Nanobody substitutions at the surface of YgiN

The target is the quinol monooxygenase YgiN from Microbulbifer, possibly a single domain of it. The binding site spans a helical stretch and the loop and strand that follow. The binder is a nanobody, numbered sequentially along its chain rather than by an antibody scheme.

Target sequence: MDGYTVSVVFEANNDQVEEMEEVVKDVYLPSIRESGMREYRWYRSRQNPNTFLLFMTWDSQAAFQAHVNTPHIQKAEADFVSKGILVKPAPESYWQYIKP

Starting nanobody: QVQLQESGGGLVQPGGSLRLSCAASGSTFTPRRAGWYRQAPGKQREPVAISLDEERTEYAEPVKGRFTISRDNAQNKVYLQMNSLKPEDTAVYYCWLMEGLGQPLSWGQGTQVTVSS

Backbone model:
């Protein structure tokens, strides 16, 4: 099965990069322990120090849906708002595997 | 694509109240997430409030206790009740929503709120 691949781009406010890094730490271990997780990787942009990329693959769309509803992701989304971490809601992009 | 229309902005004195409304059209209105951002002159856009689901909400610290987000799914609307307004709340307010998995983010065009004597 090809899995369900999602990328998310986060744009942190200039003075909130450390807070964004704490969110990344808080969600990482709980997320990689979830059922149906295949890949869960965080990256920093080399061009823009405020930009973070999350790249993930789940067994299915249902597994991804369960992920977005976990307490650790809901807490992260609450922290983004309460602490003013992001300059905009983080857009999600959905990818299909291409087997060459 | 869902189209969003904000309304309810305006000029109000400090301590006053406004209720912003965000009307959605185009599809079934049960968004996975909905929220409000604002942008003051010369500042970065910042979050104000989020409705994480039908029961859970969260607020930016500067507005906690003064602002309330709510949904009316029957009328395809999201609201922001703003009480005890301060000059620091002056900004363009934008609503946004994310309908479901695999759907694009939708933004409104914004409504101006000005808090001044």
């Amino acid at each position: 099965m090809d899995g369900y691949t999602v990328s998310v781009v986060f744009e942190a406010n200039n003075d909130q990069v450390e807070e964004m890094e704490e969110v990344v730490k808080d969600v990482y271990l709980p997320s990689i322990r979830e059922s149906g997780m295949r890949e869960y990787r965080w990256y920093r942009s080399r061009q823009n120090p405020n930009t973070f990329l999350l790249f993930m693959t789940w067994d299915s769309q249902a597994a991804f849906q369960a992920h977005v509803n976990t307490p650790h992701i809901q807490k992260a989304e609450a922290d983004f708002v309460s602490k003013g971490i992001l300059v905009k809601p983080a857009p999600e992009s959905y990818w299909q595997y291409i087997k060459p | 694509q869902v189209q969003l229309q904000e309304s309810g902005g305006g000029l109000v004195q400090p301590g006053g109240s406004l209720r912003l409304s965000c009307a959605a059209s185009g599809s079934t209105f049960t968004p996975r997430r909905a929220g409000w951002y604002r942008q003051a002159p010369g500042k970065q856009r910042e979050p104000v409030a989020i409705s994480l689901d039908e029961e859970r909400t969260e607020y930016a610290e500067p507005v906690k206790g003064r602002f309330t987000i709510s949904r009316d799914n029957a009328q395809n609307k999201v609201y922001l009740q703003m009480n005890s307004l301060k000059p620091e709340d002056t900004a363009v307010y934008y609503c946004w929503l994310m309908e479901g998995l695999g759907q694009p983010l939708s933004w409104g065009q914004g409504t101006q709120v000005t808090v001044s004597s």

All structures and binding effects here are computed, not measured, and may be mistaken. Each mutant carries several substitutions in the nanobody and is compared with the reference, the best design so far, which is initially the starting sequence.

1. Is Arg32Pro/Arg56Thr/Tyr59Asn/Gly102Leu predicted to bind better or worse than the reference? Worse. In CDR1, position 32 gives up its salt bridge to the target's Glu92, and in CDR2, position 56 loses its hydrogen bond to the target's Gln74. In CDR3, Leu102 rests against the target's Tyr94, where glycine made a backbone hydrogen bond. The new packing apparently cannot repay the lost polar contacts.

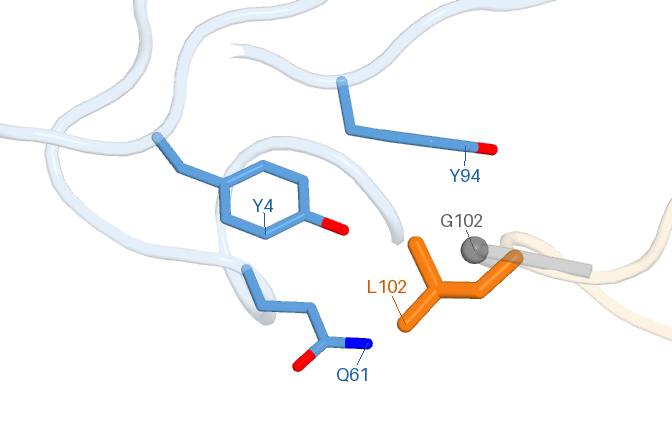
Gly102Leu near the target's Tyr4, Gln61 and Tyr94, with the old residue gray, the new one orange and target residues blue. Throughout, dashed lines are the polar contacts of just the one model drawn; the description keeps to bonds found in a majority of the models.

2. Should we expect Ile50Val/Asp53Asn/Glu58Thr/Leu101Ile to leave binding intact, or change it? Change it, for the worse. Val50 still meets the target's Val81, but with a smaller side chain, and Thr58 shifts from the target's Ser82 toward Val81. Ile101 leaves the target's Phe64 and Gln65 for Tyr94. Polar contacts are both gained and lost elsewhere, so no single cause stands out.

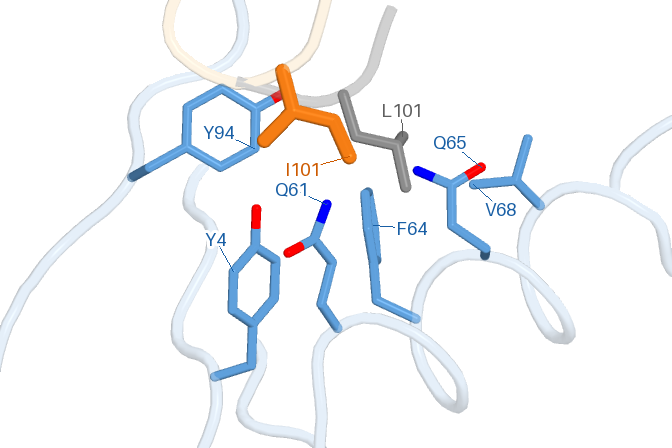
Leu101Ile with the target's Gln61, Phe64, Gln65 and Tyr94.

3. Would Ile50Phe/Leu52Asp/Gly102Asn/Leu105Ala help or hurt the predicted interaction? Hurt, and badly. Asp52 drops leucine's contact with the target's Glu77 and may be repelled by that acid. Ala105 no longer reaches the target's Pro89. These losses plausibly outweigh the new hydrogen bond from Asn102 to the target's Tyr4.

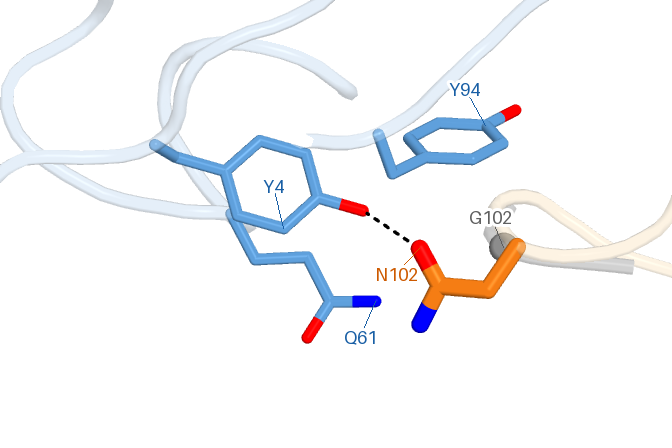
Gly102Asn with the target's Tyr4, Gln61 and Tyr94.

4. Does Arg32Val/Arg33Asn/Arg56Gln/Gly102Tyr bind better or worse in the model? Far worse. The arginines it removes made salt bridges to the target's Glu92 and Glu77 and a hydrogen bond to Gln74. Losing positive charge beside those acids is a plausible cause, but the mutant cannot be placed reliably, so its contacts are unknown.

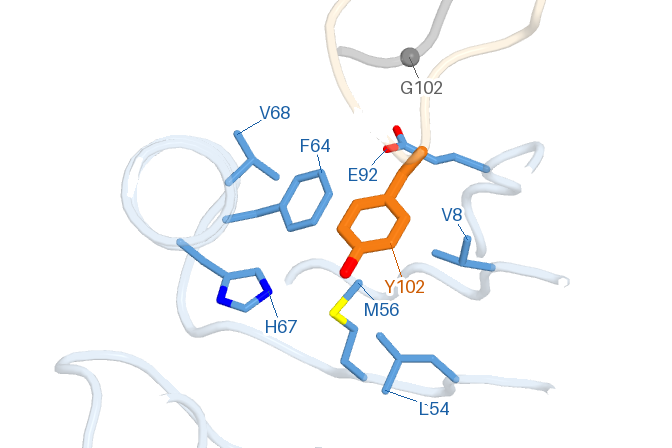
Gly102Tyr laid onto the reference pose, near the target's Phe64, His67, Val68 and Glu92.

5. Should we expect Arg33Ser/Arg56Thr/Tyr59Leu/Gly102Ala to preserve binding, or alter it? Preserve it, more or less, so the reference stays. Ser33 and Thr56 abandon the arginines' contacts with the target's Val68, Glu77 and Gln74, and Ala102 only grazes its Tyr94. The binder's Arg32 now lies against the target's Val68, which may compensate. In this setting, neither Arg33 nor Arg56 appears indispensable.

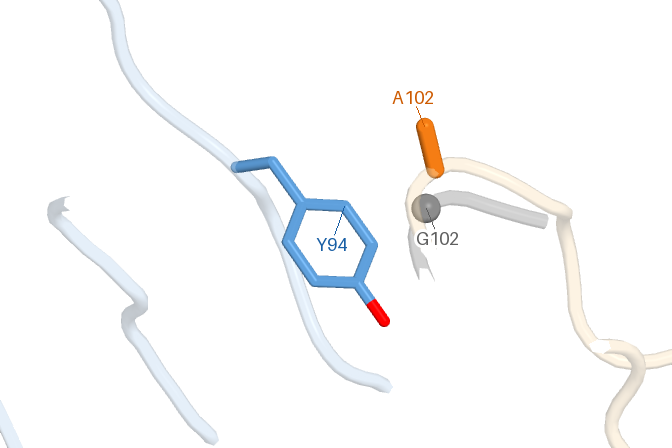
Gly102Ala beside the target's Tyr94.

6. Is Arg33Tyr/Leu101Lys/Gly102Ile/Leu105Thr predicted to help or hurt? Hurt, by a wide margin. Tyr33 lacks arginine's salt bridge to the target's Glu77, Ile102 loses the bond to its Tyr94, and Thr105 comes away from its Pro89. The binder's unchanged Tyr37 also loses its hydrogen bond to the target's Lys88 backbone, which suggests a wider disturbance of the interface.

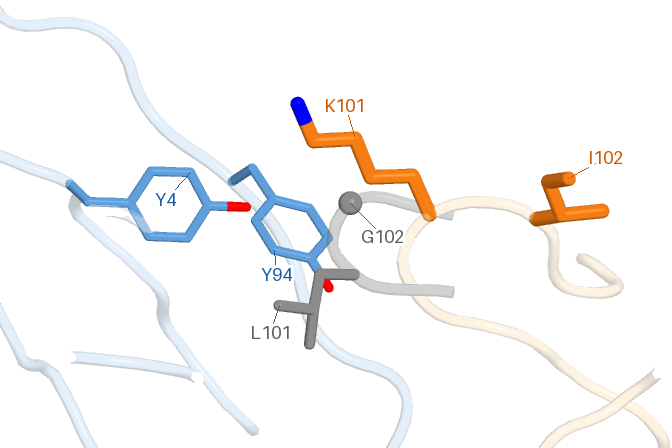
Leu101Lys/Gly102Ile near the target's Tyr4 and Tyr94, with the old binder laid onto the new pose.

7. Would Arg32Asn/Arg56Asn/Gly102Met/Leu105Arg be expected to bind better or worse than the reference? Much worse. It removes the arginines that reached the target's Glu92 and Gln74, and puts a charge where leucine covered the target's Pro89. A proline ring generally suits a nonpolar neighbor, but no dependable pose emerges to test that explanation.

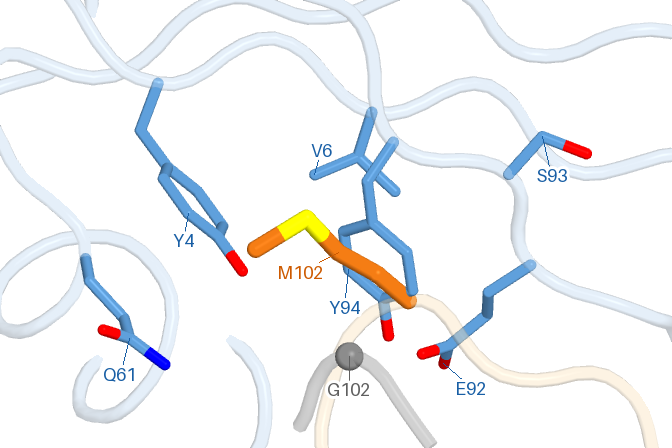
Gly102Met laid onto the reference pose, near the target's Tyr4, Gln61, Glu92 and Tyr94.

8. Should we expect Leu52Tyr/Asp53Tyr/Leu101Ser/Gly102Lys to leave binding intact, or change it? Leave it about intact, and the reference is kept. Tyr52 adds a hydrogen bond to the target's Glu77, and the binder's Arg56 turns from Gln74 to pair with that same acid. Ser101 gives up leucine's packing on the target's Gln61, Phe64 and Gln65, while Lys102 holds no lasting contact. Gains and losses seem to cancel.

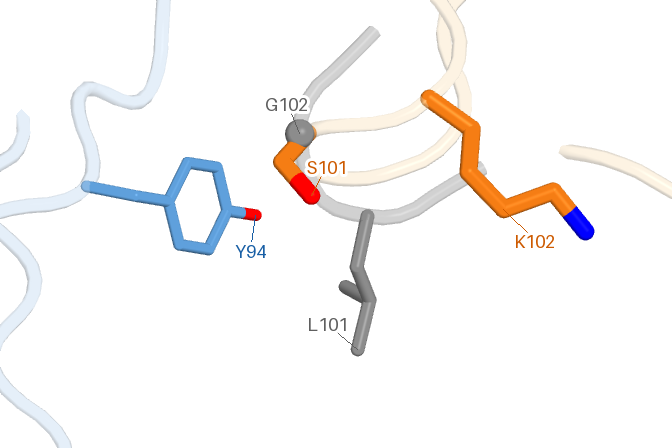
Leu101Ser/Gly102Lys beside the target's Tyr94, with the old binder laid onto the new pose.

9. Does Thr28Ile/Leu52Val/Glu58His/Met98Ile help or hurt predicted binding? Help, and this mutant becomes the reference. His58 hydrogen-bonds to the target's Glu77 and lies against Ala78 and Val81, replacing an acid that could have repelled Glu77. The binder's Arg56 also pairs with Glu77, while Arg33 switches to the target's Glu92. Ile98 moves from that acid to the target's Pro91, a more natural nonpolar partner. Val52 keeps leucine's contact and Ile28 has none. The credit cannot be divided among the four.

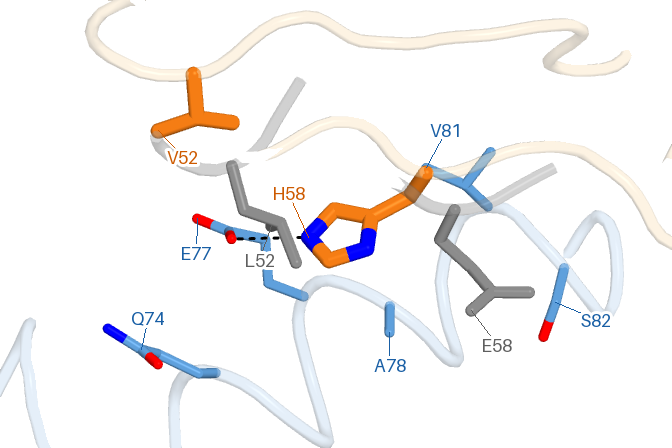
Glu58His/Leu52Val with the target's Gln74, Glu77, Ala78, Val81 and Ser82.

10. Is Asp53Thr/Glu55Asp/Gly102Thr/Pro104Glu predicted to bind better or worse than the new reference? Better, so it becomes the reference in turn, with the previous substitutions retained. None of the new residues touches the target steadily, so the effect is probably indirect, perhaps through loop shape. The binder's Arg56 gains hydrogen bonds to the target's Asn69 and Val68 backbone, and its Gln103 gains one to the target's Glu92 backbone. Arg33 gives up Glu92 and now bonds to the target's Ala90 backbone.

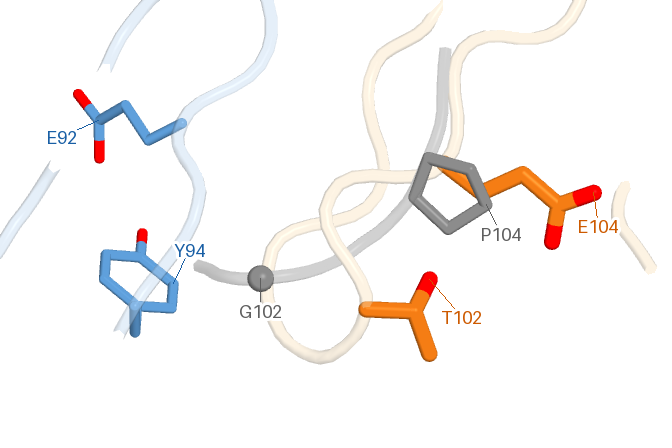
Gly102Thr/Pro104Glu near the target's Glu92 and Tyr94.

11. Should we expect Ile50Tyr/Tyr59Arg/Ile98Glu/Leu105Val to preserve binding, or alter it? Alter it, greatly for the worse. Tyr50 and Val105 keep their target partners, Val81 and Pro89. Glu98, however, loses isoleucine's contact with Pro89 and brings negative charge near the target's Glu92, a likely mismatch. The binder's Gln103 also loses its bond to the Glu92 backbone.

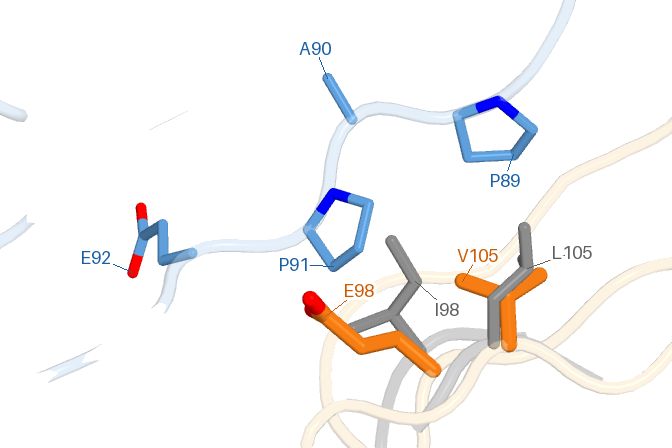
Ile98Glu/Leu105Val along the target's Pro89, Ala90, Pro91 and Glu92.

12. Would Arg33Pro/Val52Ala/Arg56Tyr/Tyr59Leu help or hurt in the prediction? Hurt, severely. Tyr56 only brushes the target's Gln74, whereas arginine bonded to Val68, Asn69 and Glu77. Pro33 cannot donate a hydrogen bond to the target's Ala90, and the binder's His58 loses its bond to Glu77. Arg56 may matter more than it did in mutant 5, now that it has more partners.

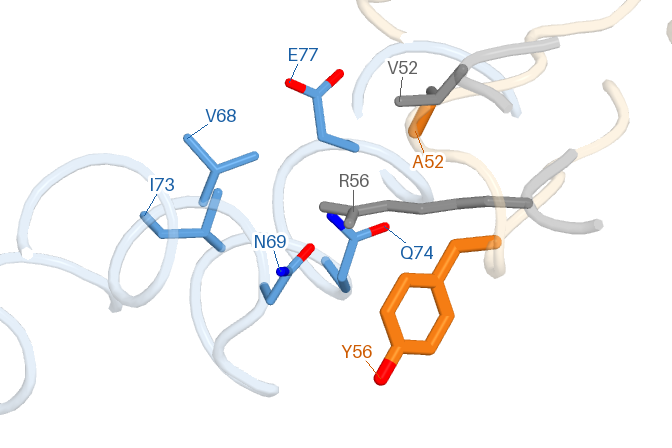
Arg56Tyr/Val52Ala with the target's Val68, Asn69, Gln74 and Glu77.

13. Is Arg33Leu/Arg56Gln/Tyr59Trp/Ile98Phe expected to bind better or worse than the reference? Far worse. Leucine's side chain cannot bond to the target's Ala90, glutamine cannot form a salt bridge with its Glu77, and phenylalanine adds bulk where isoleucine fitted its Pro89 and Pro91. These are only possible causes, since the model finds no trustworthy arrangement for this complex.

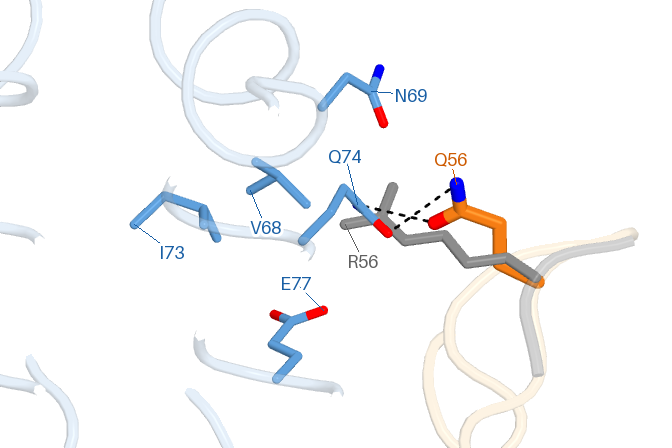
Arg56Gln with the target's Val68, Asn69, Gln74 and Glu77.

14. Should we expect Arg33Glu/Ile50Pro/Arg56Lys/Tyr59Phe to leave binding intact, or change it? Change it, for the worse. Lys56 keeps the positive charge yet holds none of arginine's contacts, hinting that the branched, bond-donating tip of arginine matters too. Glu33 loses the bond to the target's Ala90, Pro50 scarcely reaches its Val81, and the binder's His58 comes off Glu77. New bonds from the binder's Gln44 to the target's Asn14 apparently do not compensate.

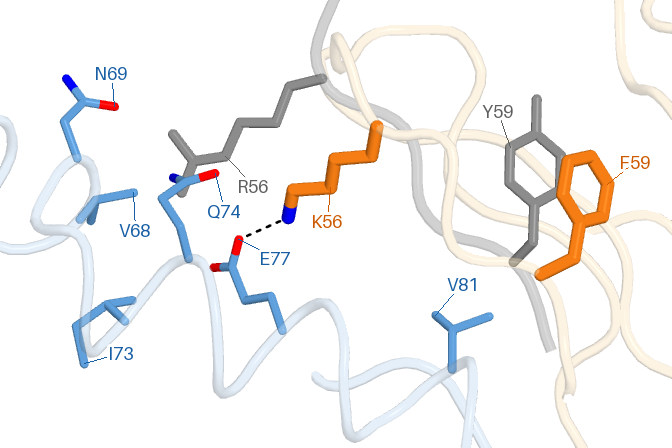
Arg56Lys/Tyr59Phe with the target's Val68, Asn69, Glu77 and Val81.

15. Is Arg33Lys/Ile50Lys/Trp96Asp/Ile98Trp predicted to help or hurt the interaction? Hurt, considerably. Lys50 and Asp96 still touch the target's Val81 and Pro89, but covering nonpolar surface with charged groups is probably costly. Trp98 shifts from the target's Pro91 to Ala90, and Lys33 loses the Ala90 bond. The binder's Tyr37 and Gln103 lose bonds to the target's backbone as well.

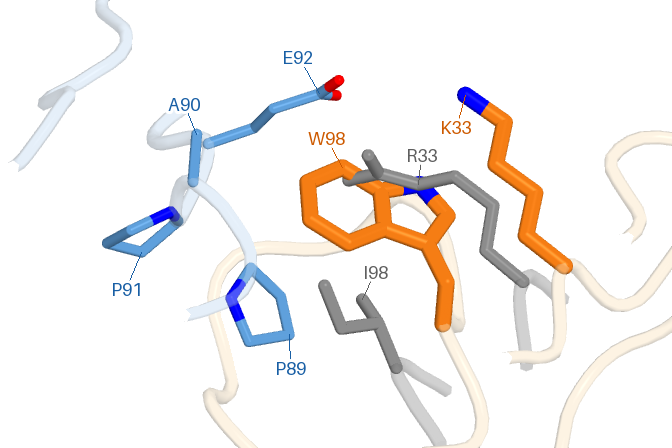
Ile98Trp/Arg33Lys along the target's Pro89, Ala90, Pro91 and Glu92.

16. Does His58Gly/Tyr59Ser/Ile98Val/Gln103Tyr bind better or worse in the model? Much worse. Gly58 has no side chain to bond with the target's Glu77 or cover Ala78, and the shorter Val98 reaches the target's Pro91 but not Pro89. Tyr103 keeps the target's Tyr94 but releases Glu92. The binder's Arg56 also loses its bonds to the target's Val68 and Asn69. New salt bridges from Arg33 seem unable to offset so many losses.

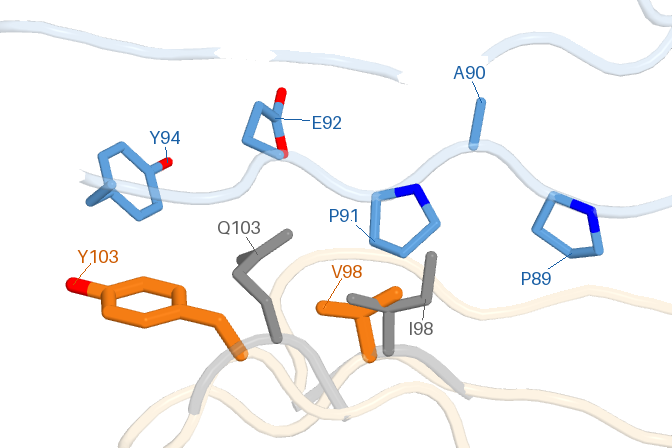
Gln103Tyr/Ile98Val with the target's Pro89, Pro91, Glu92 and Tyr94.

17. Should we expect Arg33Tyr/Val52Asn/Ile98Thr/Leu105Lys to preserve binding, or alter it? Alter it, much for the worse. Tyr33 trades the target's Ala90 for a hydrogen bond to Glu77. Thr98 and Lys105, both more polar than the residues they replace, leave the target's prolines, and the binder's Gln103 releases Glu92. Weakened nonpolar packing on the loop is a likely explanation.

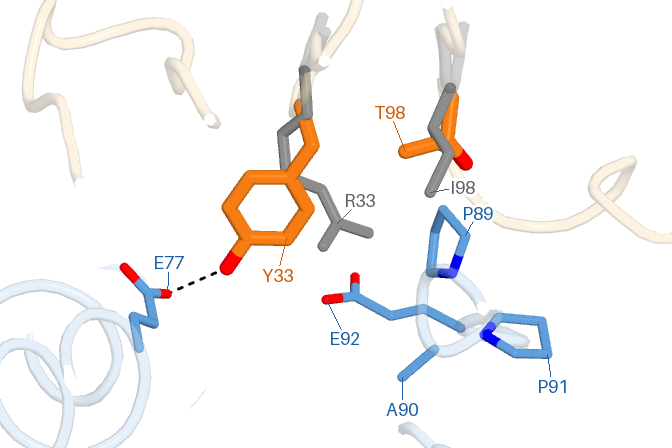
Arg33Tyr/Ile98Thr with the target's Glu77, Pro89, Pro91 and Glu92.

18. Would Ile28Asn/Arg32Asp/Arg33Lys/Glu99Asp help or hurt predicted binding? Neither, really, and the reference stands. Positions 28, 32 and 99 have no lasting target contact before or after. Lys33 exchanges arginine's bond to the target's Ala90 backbone for a salt bridge with Glu92, apparently an even trade.

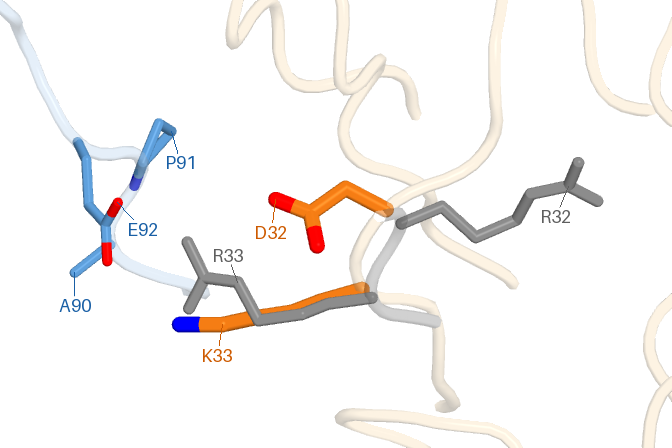
Arg33Lys/Arg32Asp near the target's Ala90, Pro91 and Glu92.

The best design overall is mutant 10, which combines Thr28Ile/Leu52Val/Glu58His/Met98Ile with Asp53Thr/Glu55Asp/Gly102Thr/Pro104Glu. It is predicted to bind far better than the starting nanobody, and its interface is modelled with confidence.

Final nanobody: QVQLQESGGGLVQPGGSLRLSCAASGSIFTPRRAGWYRQAPGKQREPVAISVTEDRTHYAEPVKGRFTISRDNAQNKVYLQMNSLKPEDTAVYYCWLIEGLTQELSWGQGTQVTVSS

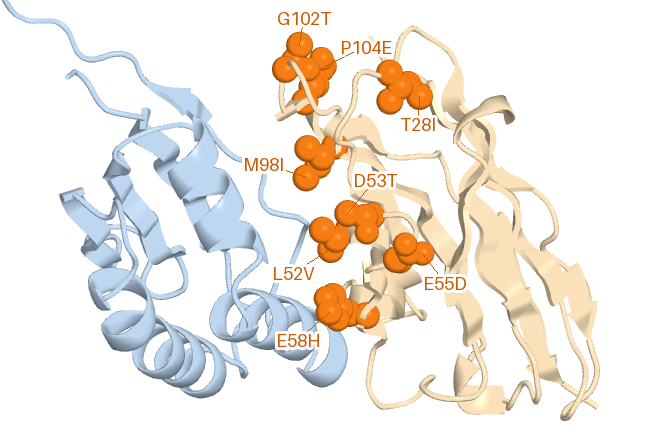
The whole final complex, with the target pale blue, the binder pale orange and side chains that differ from the start as orange spheres.

What does this target want from a binder? Because substitutions came in groups, each preference is an inference. On the target's helical stretch, the predictions favor hydrogen-bond donors around Glu77: Arg56, which also reaches Val68 and Asn69, and His58, which also covers Ala78 and Val81. Beside them, the binder's Ile50 and framework Pro47 supply nonpolar contact with Val81.

On the target's loop, the predictions favor nonpolar cover for Pro89 and Pro91, supplied by the binder's Trp96, Ile98, Leu105 and Trp107. Hydrogen bonds to the target's backbone complete the fit, from Tyr37 to Leu86 and Lys88 and from Gln103 to Glu92. The binder's position 33 accepts arginine or lysine, and positions 28, 32 and 99 look permissive.

The predictions disfavor charged or polar replacements facing the target's Val81 and prolines, and probably acids near its Glu77. They also argue against losing Arg56 once its bonds are established, and against resizing Ile50, Ile98 or Leu105, since every mutant that replaces one of those three is predicted to bind worse.